# Reading a two-helix minibinder against a DUF1311 domain, one swap at a time

The target was a DUF1311 domain-containing protein from Brevundimonas, or possibly one domain of it. DUF marks a domain of unknown function.

Target sequence: MILSLVLALTAGPIAVQDRSDAYFSCQSQSKGAGLQACLDNALANEDRFLNAAYRAARQGLDRAETLQLRDRQRAWIRARDAACDSRAADQSDPALARAARTDCLLTWTAERNLWLENTYLTGSRK

The binder was a 64-residue minibinder that met the target with two helices.

Starting binder sequence: MSSESLSESDYRILRVFFLRYLRFKRAGDDEKAARAIDALEEYEREHGLHFSPEQKRAVLDEAR

The structures here, and every verdict on binding, were calculated by a model; nothing was measured at the bench.

The site centered on a target helical stretch running from E46 through A57. Its alanines, A52, A53 and A56, offered small, greasy surface, while E46, R48 and R55 added charge. Next to it lay Q59 and G60, and a second patch came from E117 to T122. In the starting model, binder helix 1 supplied most of the contacts: V16 and F17 lay over the alanines, L19 reached E117 and L121, and R12 and R15 paired with target acids E46 and E117. Binder R20 and R23 hydrogen-bonded to target backbone. Helix 2 added K32, A39, Y43 and E46. The starting design served as the first template.

## E46Y

The first round changed binder E46, on helix 2, to tyrosine. The glutamate had formed a salt bridge with target R55. Once E46Y was made, the binder was predicted to grip the target far more loosely than the template did, so E46 stayed. The model gave no trustworthy placement for Y46. The likely problem was charge: tyrosine is neutral and cannot form a salt bridge with R55.

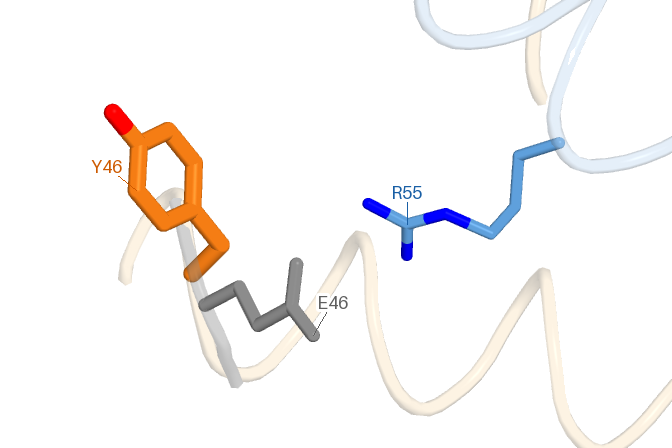
Close-up of E46Y laid onto the earlier design's pose, with the old side chain gray, the new one orange and target residue R55 blue. In every panel, a dashed line is a polar contact in that particular model; the description keeps to bonds found in a majority of the models.

## A36N

Binder A36, on helix 2, had only grazed target Q59. This round made it asparagine. With A36N in place, the unchanged template was predicted to be much the better binder, and it was kept. N36 did pack against Q59, and binder E42 gained a salt bridge with R55. On helix 1, however, V16 lost A53 and A56, and L19 lost E117. The gain at Q59 evidently did not make up for the rest, though the contacts do not show why helix 1 suffered.

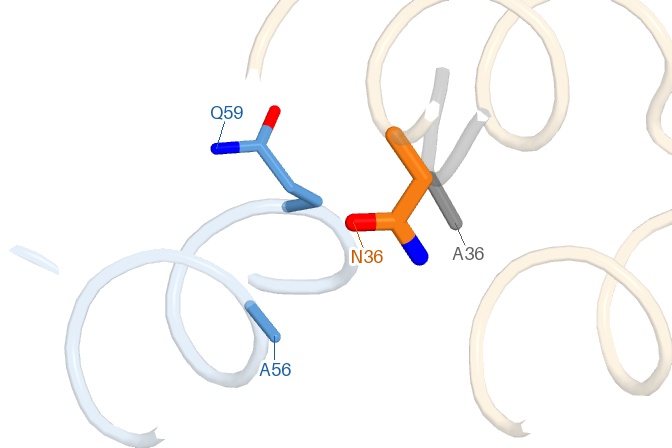
Close-up of A36N, with target residues A56 and Q59.

## L19F

Binder L19, on helix 1, had packed against target E117 and L121. The next swap put phenylalanine there. With L19F, modelled binding came out far weaker than for the template, which went forward unaltered. F19 could not be placed with confidence, so its contacts cannot be read. Phenylalanine is as greasy as leucine but larger, so size may have been the difficulty.

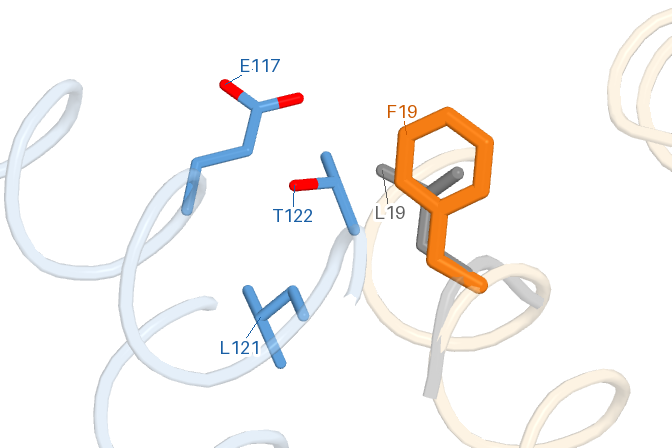
Close-up of L19F, with target residues E117, L121 and T122.

## K32N

Binder K32, on helix 2, had hydrogen-bonded to the backbone of target G60 and packed against that residue. Here it became asparagine. It would seem from the model that K32N left affinity for the target far lower, and the lysine was retained. The binder settled in a different pose, with N32 against A52 instead. Asparagine is shorter and uncharged, which probably made it a poor stand-in for lysine at G60.

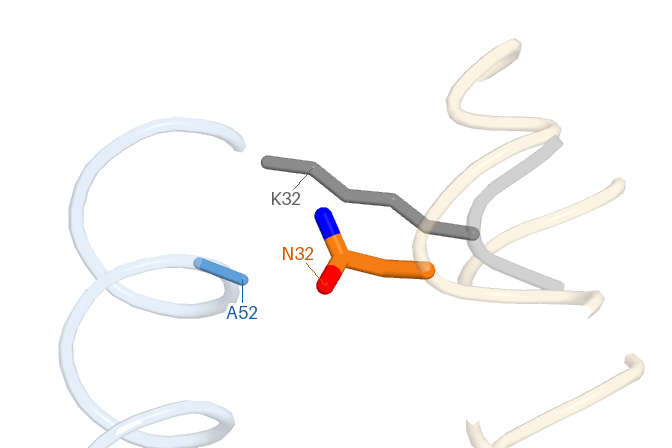
Close-up of K32N, with the old binder laid onto the new pose and target residue A52 shown.

## R15Q

Binder R15, on helix 1, had made a salt bridge with target E117. This round replaced it with glutamine. Once R15Q was made, the binder was expected to hold the target far more loosely than the template did, and the swap was dropped. The pose shifted, and Q15 kept no lasting contact with the target. Glutamine is polar but neutral, so the loss of charge pairing with E117 is a reasonable explanation.

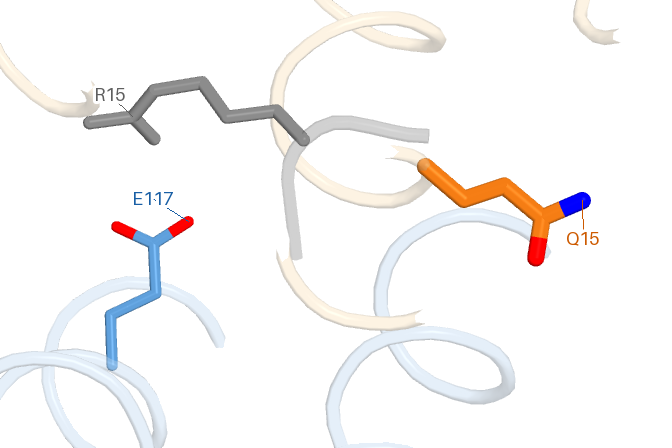
Close-up of R15Q, with target residue E117.

## A39L

Binder A39, on helix 2, had packed against target Q59. The swap to leucine kept the position nonpolar but added bulk. When A39L went ahead, the template was predicted to remain the better binder by a wide margin, so A39 was carried on. L39 had no reliable modelled position. The small alanine may have suited this spot because a larger side chain had too little room.

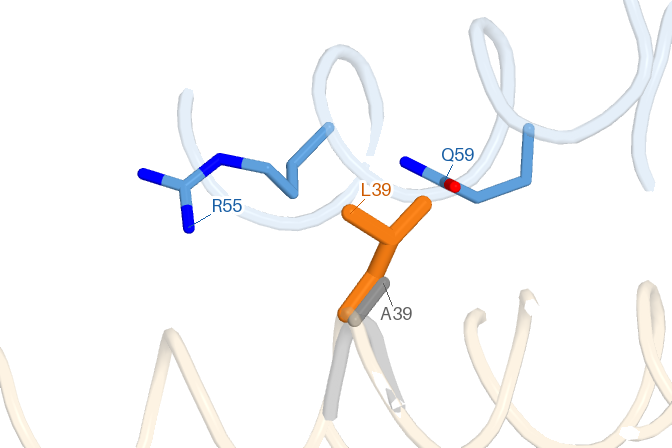
Close-up of A39L laid onto the earlier design's pose, with target residues R55 and Q59.

## R15A

Attention returned to binder R15 and its salt bridge with target E117, this time with alanine as the replacement. With R15A, predicted binding came out far weaker than for the template, and R15 remained. The model was unsure where the variant sat. Alanine, like glutamine before it, has no charge to offer E117, so the same inference covers both swaps.

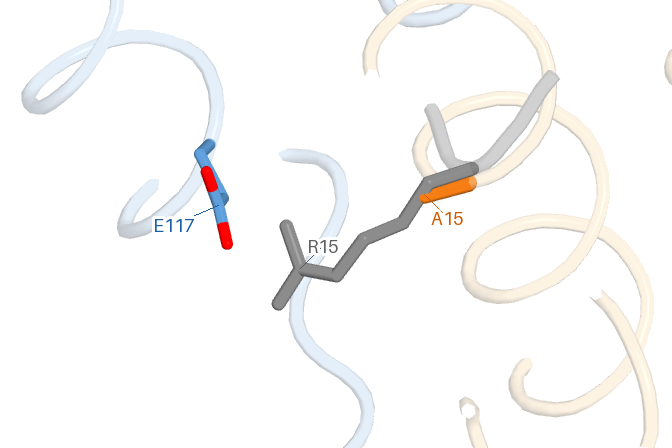
Close-up of R15A laid onto the earlier design's pose, with target residue E117.

## F17Y

Binder F17, on helix 1, had lain against target A52, R55 and A56. Tyrosine kept the aromatic ring and added a hydroxyl. It would seem that F17Y left the computed affinity far lower, and the phenylalanine stayed in the template. No dependable set of contacts emerged for Y17. The added polar group may have been unwelcome beside the alanines.

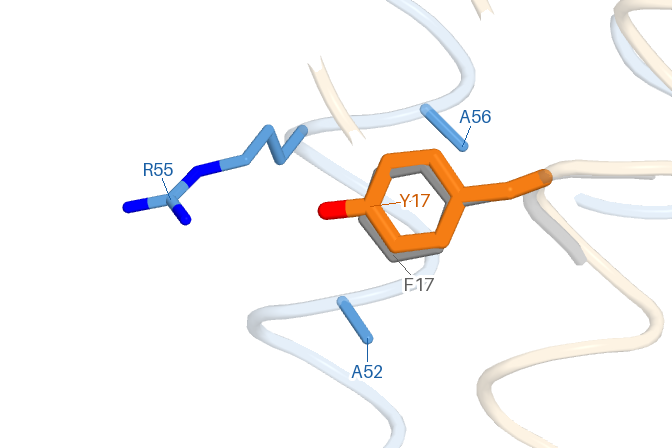
Close-up of F17Y, with target residues A52, R55 and A56.

## R35F

Binder R35, on helix 2, had come only marginally near target Q59 and G60. This round exchanged its long, charged side chain for phenylalanine. Once R35F was made, the binder was predicted to grip the target much less tightly than the template did, and the swap was not kept. F35 was not confidently positioned. The slight contacts of R35 do not explain so large a drop; a greasy ring in place of a charged group may simply have suited the position badly.

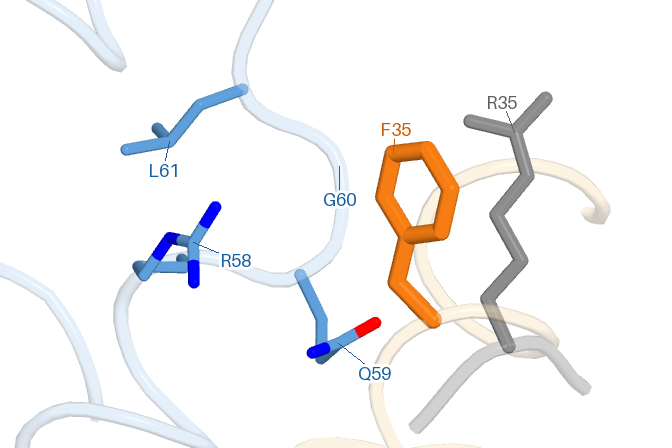
Close-up of R35F laid onto the earlier design's pose, with target residues R58, Q59, G60 and L61.

## A36T

Binder A36, still only brushing target Q59, was tried again, now as threonine. With A36T made, the template was predicted to be outperformed as a binder of the target, so T36 became part of the new template. T36 packed against Q59. N36 had done that too, so this contact alone cannot account for the result. Threonine's methyl group makes it less polar than asparagine, which may have helped.

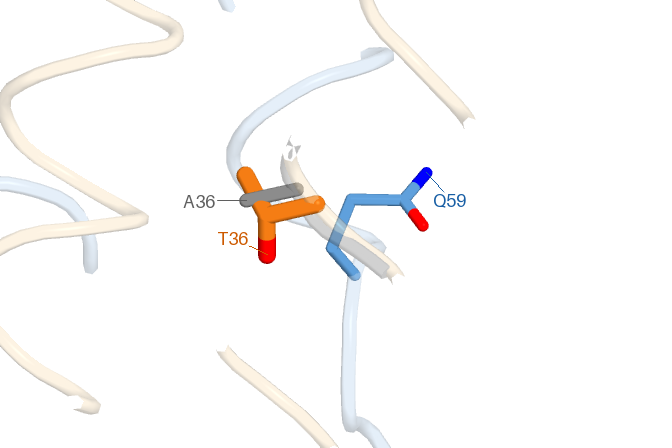
Close-up of A36T, with target residue Q59.

## H47N

With T36 now in the template, the next change was at binder H47, on helix 2, which had made only light contact with target N51. It became asparagine. With H47N, modelled binding came out weaker than for the template, and H47 was kept. N47 had no steady partner on the target, while V16 lost A53 and A56 and L19 lost E117. Asparagine is smaller than histidine, which may explain the lost touch at N51; the changes on helix 1 remain unexplained.

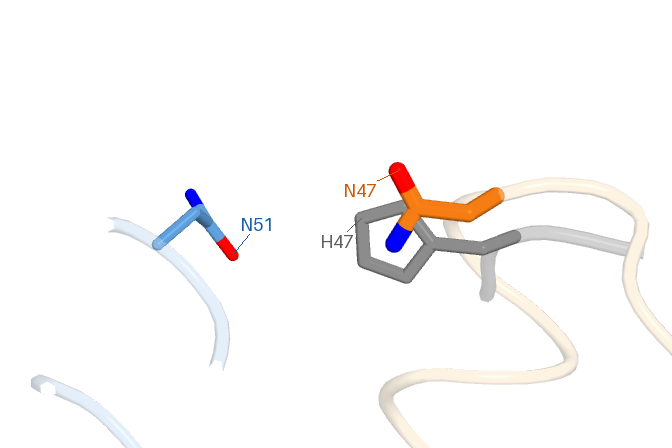
Close-up of H47N, with target residue N51.

## E46I

Binder E46 and its salt bridge with target R55 came up again, with isoleucine as the replacement. It would seem that E46I left predicted affinity far lower, and the glutamate stayed. I46 made only faint contact with R55. Like tyrosine, isoleucine brings no negative charge to meet the arginine, and that shared lack is the simplest reading.

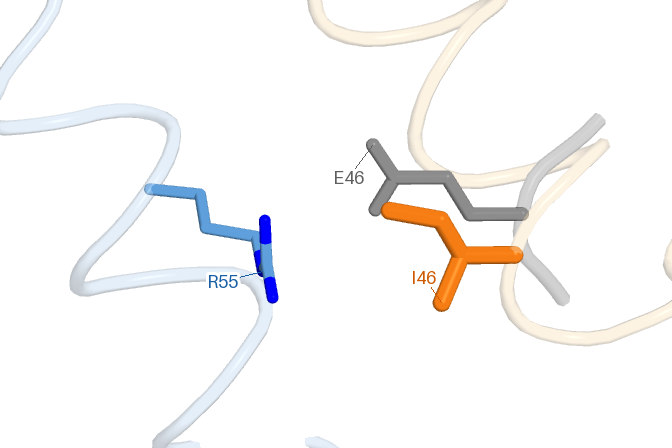
Close-up of E46I, with target residue R55.

## K32T

Binder K32, hydrogen-bonded to the backbone of target G60 and packed against it, was changed to threonine. Once K32T was made, the binder was expected to grip the target far more loosely than the template did, so the lysine was carried on. T32 only skimmed Q59 and G60. Elsewhere, L19 lost E117, and R23 lost both its hydrogen bond to the T119 backbone and its packing on Y120. Threonine is short and neutral, and probably could not replace lysine's reach.

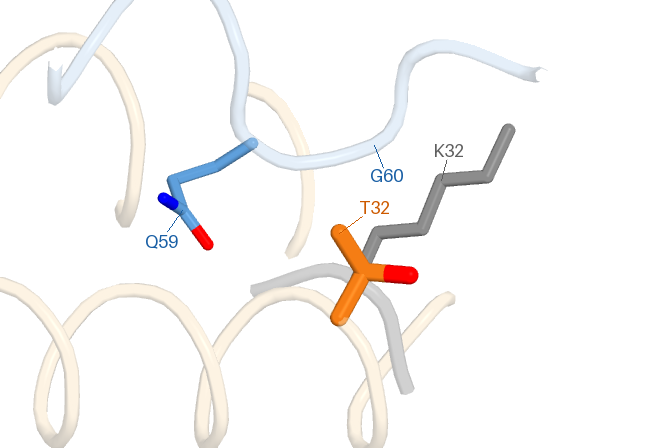
Close-up of K32T, with target residues Q59 and G60.

## F17I

Binder F17, packed against target A52, R55 and A56, was next made isoleucine, which is greasy but not aromatic. When F17I went ahead, the template was predicted to be the better binder by far, and F17 remained. The model offered no settled pose for I17. Tyrosine had kept the ring but added polarity; isoleucine stayed nonpolar but lost the ring. Both results fit a preference for a ring that is also nonpolar.

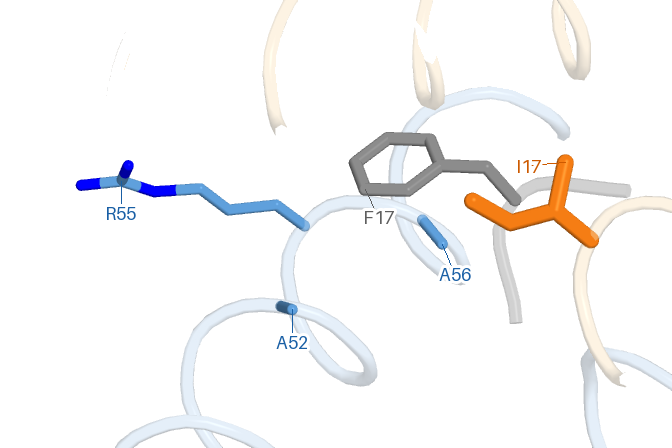
Close-up of F17I, with target residues A52, R55 and A56.

## R12K

Binder R12, on helix 1, had paired with target E46 in a salt bridge and packed against F49. Lysine preserved the positive charge. With R12K, computed binding came out weaker than for the template, and the arginine was retained. K12 still packed against F49, but the salt bridge with E46 was gone. Charge alone was apparently not enough; arginine's larger charged group may have suited E46 better.

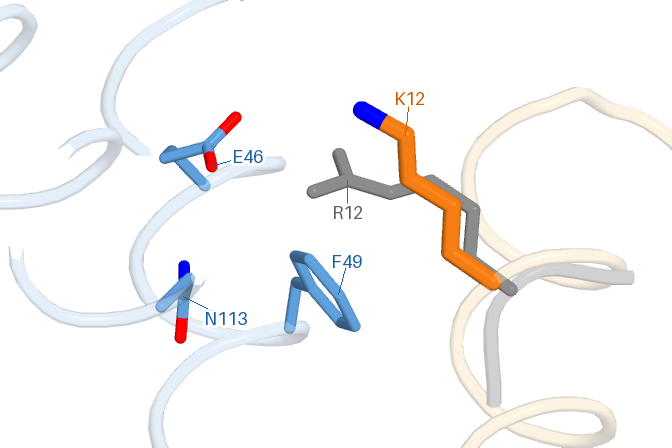
Close-up of R12K, with target residues E46, F49 and N113.

## K32Q

Glutamine was the next replacement for binder K32, which still hydrogen-bonded to the backbone of target G60 and packed against it. It would seem that K32Q left the modelled affinity far lower, so K32 held its place. Q32 kept the packing on G60 but not the hydrogen bond. Asparagine, threonine and glutamine all lack lysine's positive charge, which may be what the position missed.

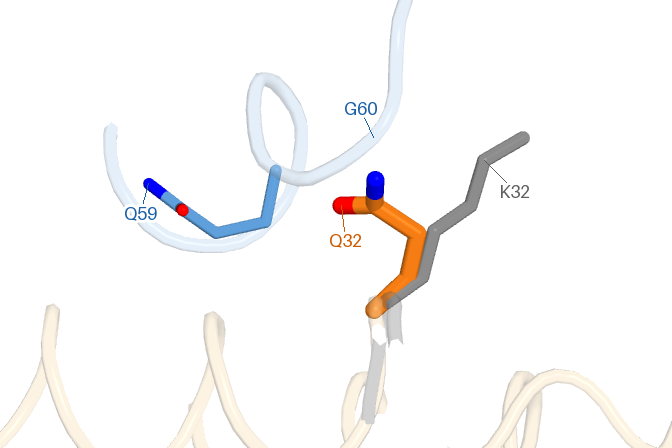
Close-up of K32Q, with target residues Q59 and G60.

## S9E

Binder S9, near the start of helix 1, hydrogen-bonded to target R48 in the current template. The swap made it glutamate. Once S9E was made, the binder was predicted to hold the target far more loosely than the template did, and S9 stayed. E9 was not placed reliably. A negative charge near R48 might have been expected to help, so the contacts leave this result unexplained.

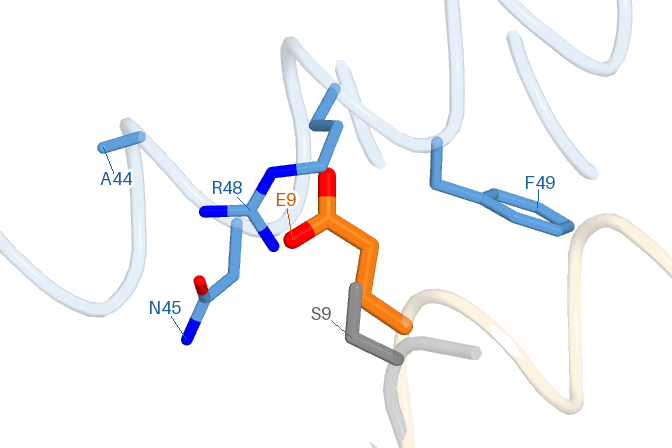
Close-up of S9E laid onto the earlier design's pose, with target residues A44, N45, R48 and F49.

## R20Q

Binder R20, on helix 1, had hydrogen-bonded to the backbone of target A56, A57, Q59 and Y120, and packed against A56, Q59 and L121. It was changed to glutamine. With R20Q made, the template was predicted to be outperformed, and Q20 was taken into the design. Q20 kept a hydrogen bond to the A56 backbone and its packing on A56 and L121. S9 gained N45, I13 gained F49 and L19 gained S124, while R15 lost its salt bridge with E117 and V16 lost A53 and A56. Contacts were both won and lost, so they do not settle the matter; a neutral side chain may have been easier to bury here than a charged one.

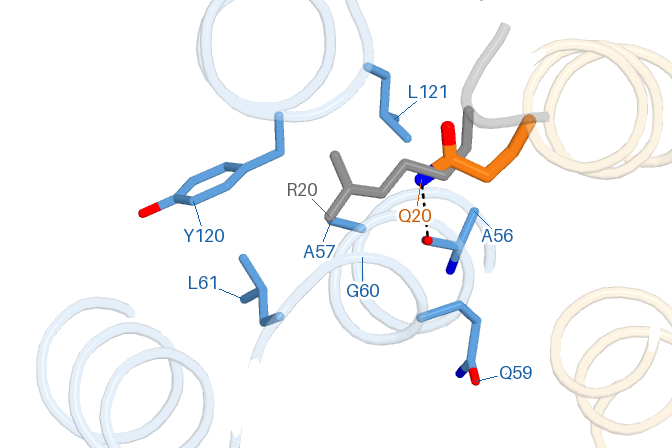
Close-up of R20Q, with target residues A56, A57, Q59, G60, L61, Y120 and L121.

## The final design

The best design overall carried A36T and R20Q together. It was predicted to bind far better than the starting design, with a confidently modelled interface.

Final binder sequence: MSSESLSESDYRILRVFFLQYLRFKRAGDDEKAARTIDALEEYEREHGLHFSPEQKRAVLDEAR

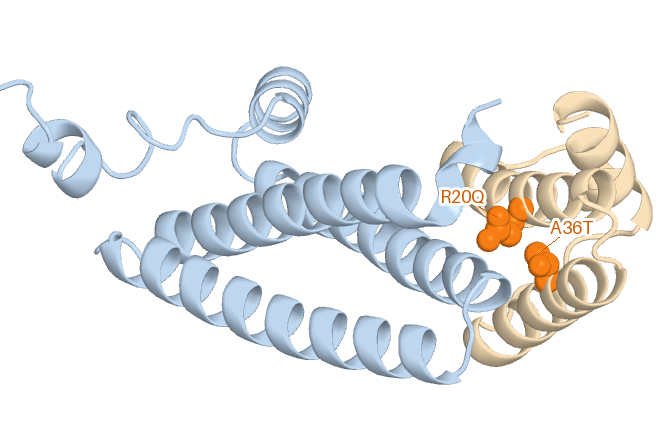
The whole final complex, with the target pale blue, the binder pale orange and the side chains that differ from the start shown as orange spheres.

## What this target wants from a binder

For the alanine-rich surface around A52 and A56, the predictions favor a nonpolar aromatic side chain at binder position 17. Both a tyrosine and an isoleucine fared far worse there. V16 and I13 also cover this stretch in the final model, but neither was varied.

Charge matters at the edges. Position 46 favors an acid facing target R55, since both neutral replacements failed by a wide margin; E42 also pairs with R55 in the final model. Position 12 favors arginine over lysine opposite target E46. At position 15 arginine beat glutamine and alanine, but its salt bridge with E117 is absent from the final model, so that contact may not be the whole reason.

Around Q59 and G60, lysine is favored at position 32 over three shorter or neutral polar residues, although the final model shows only its packing on G60. Position 36 favors threonine over alanine and asparagine, and position 39 favors alanine over leucine. Position 20 favors glutamine over arginine, a reminder that more hydrogen bonds need not mean stronger predicted binding.

The predictions advise against removing the charge at positions 46 and 32, adding bulk at 39 or 19, placing phenylalanine at 35, or putting an acid at 9. The last three positions were each tested with a single swap, as was 39, so those lessons are more tentative.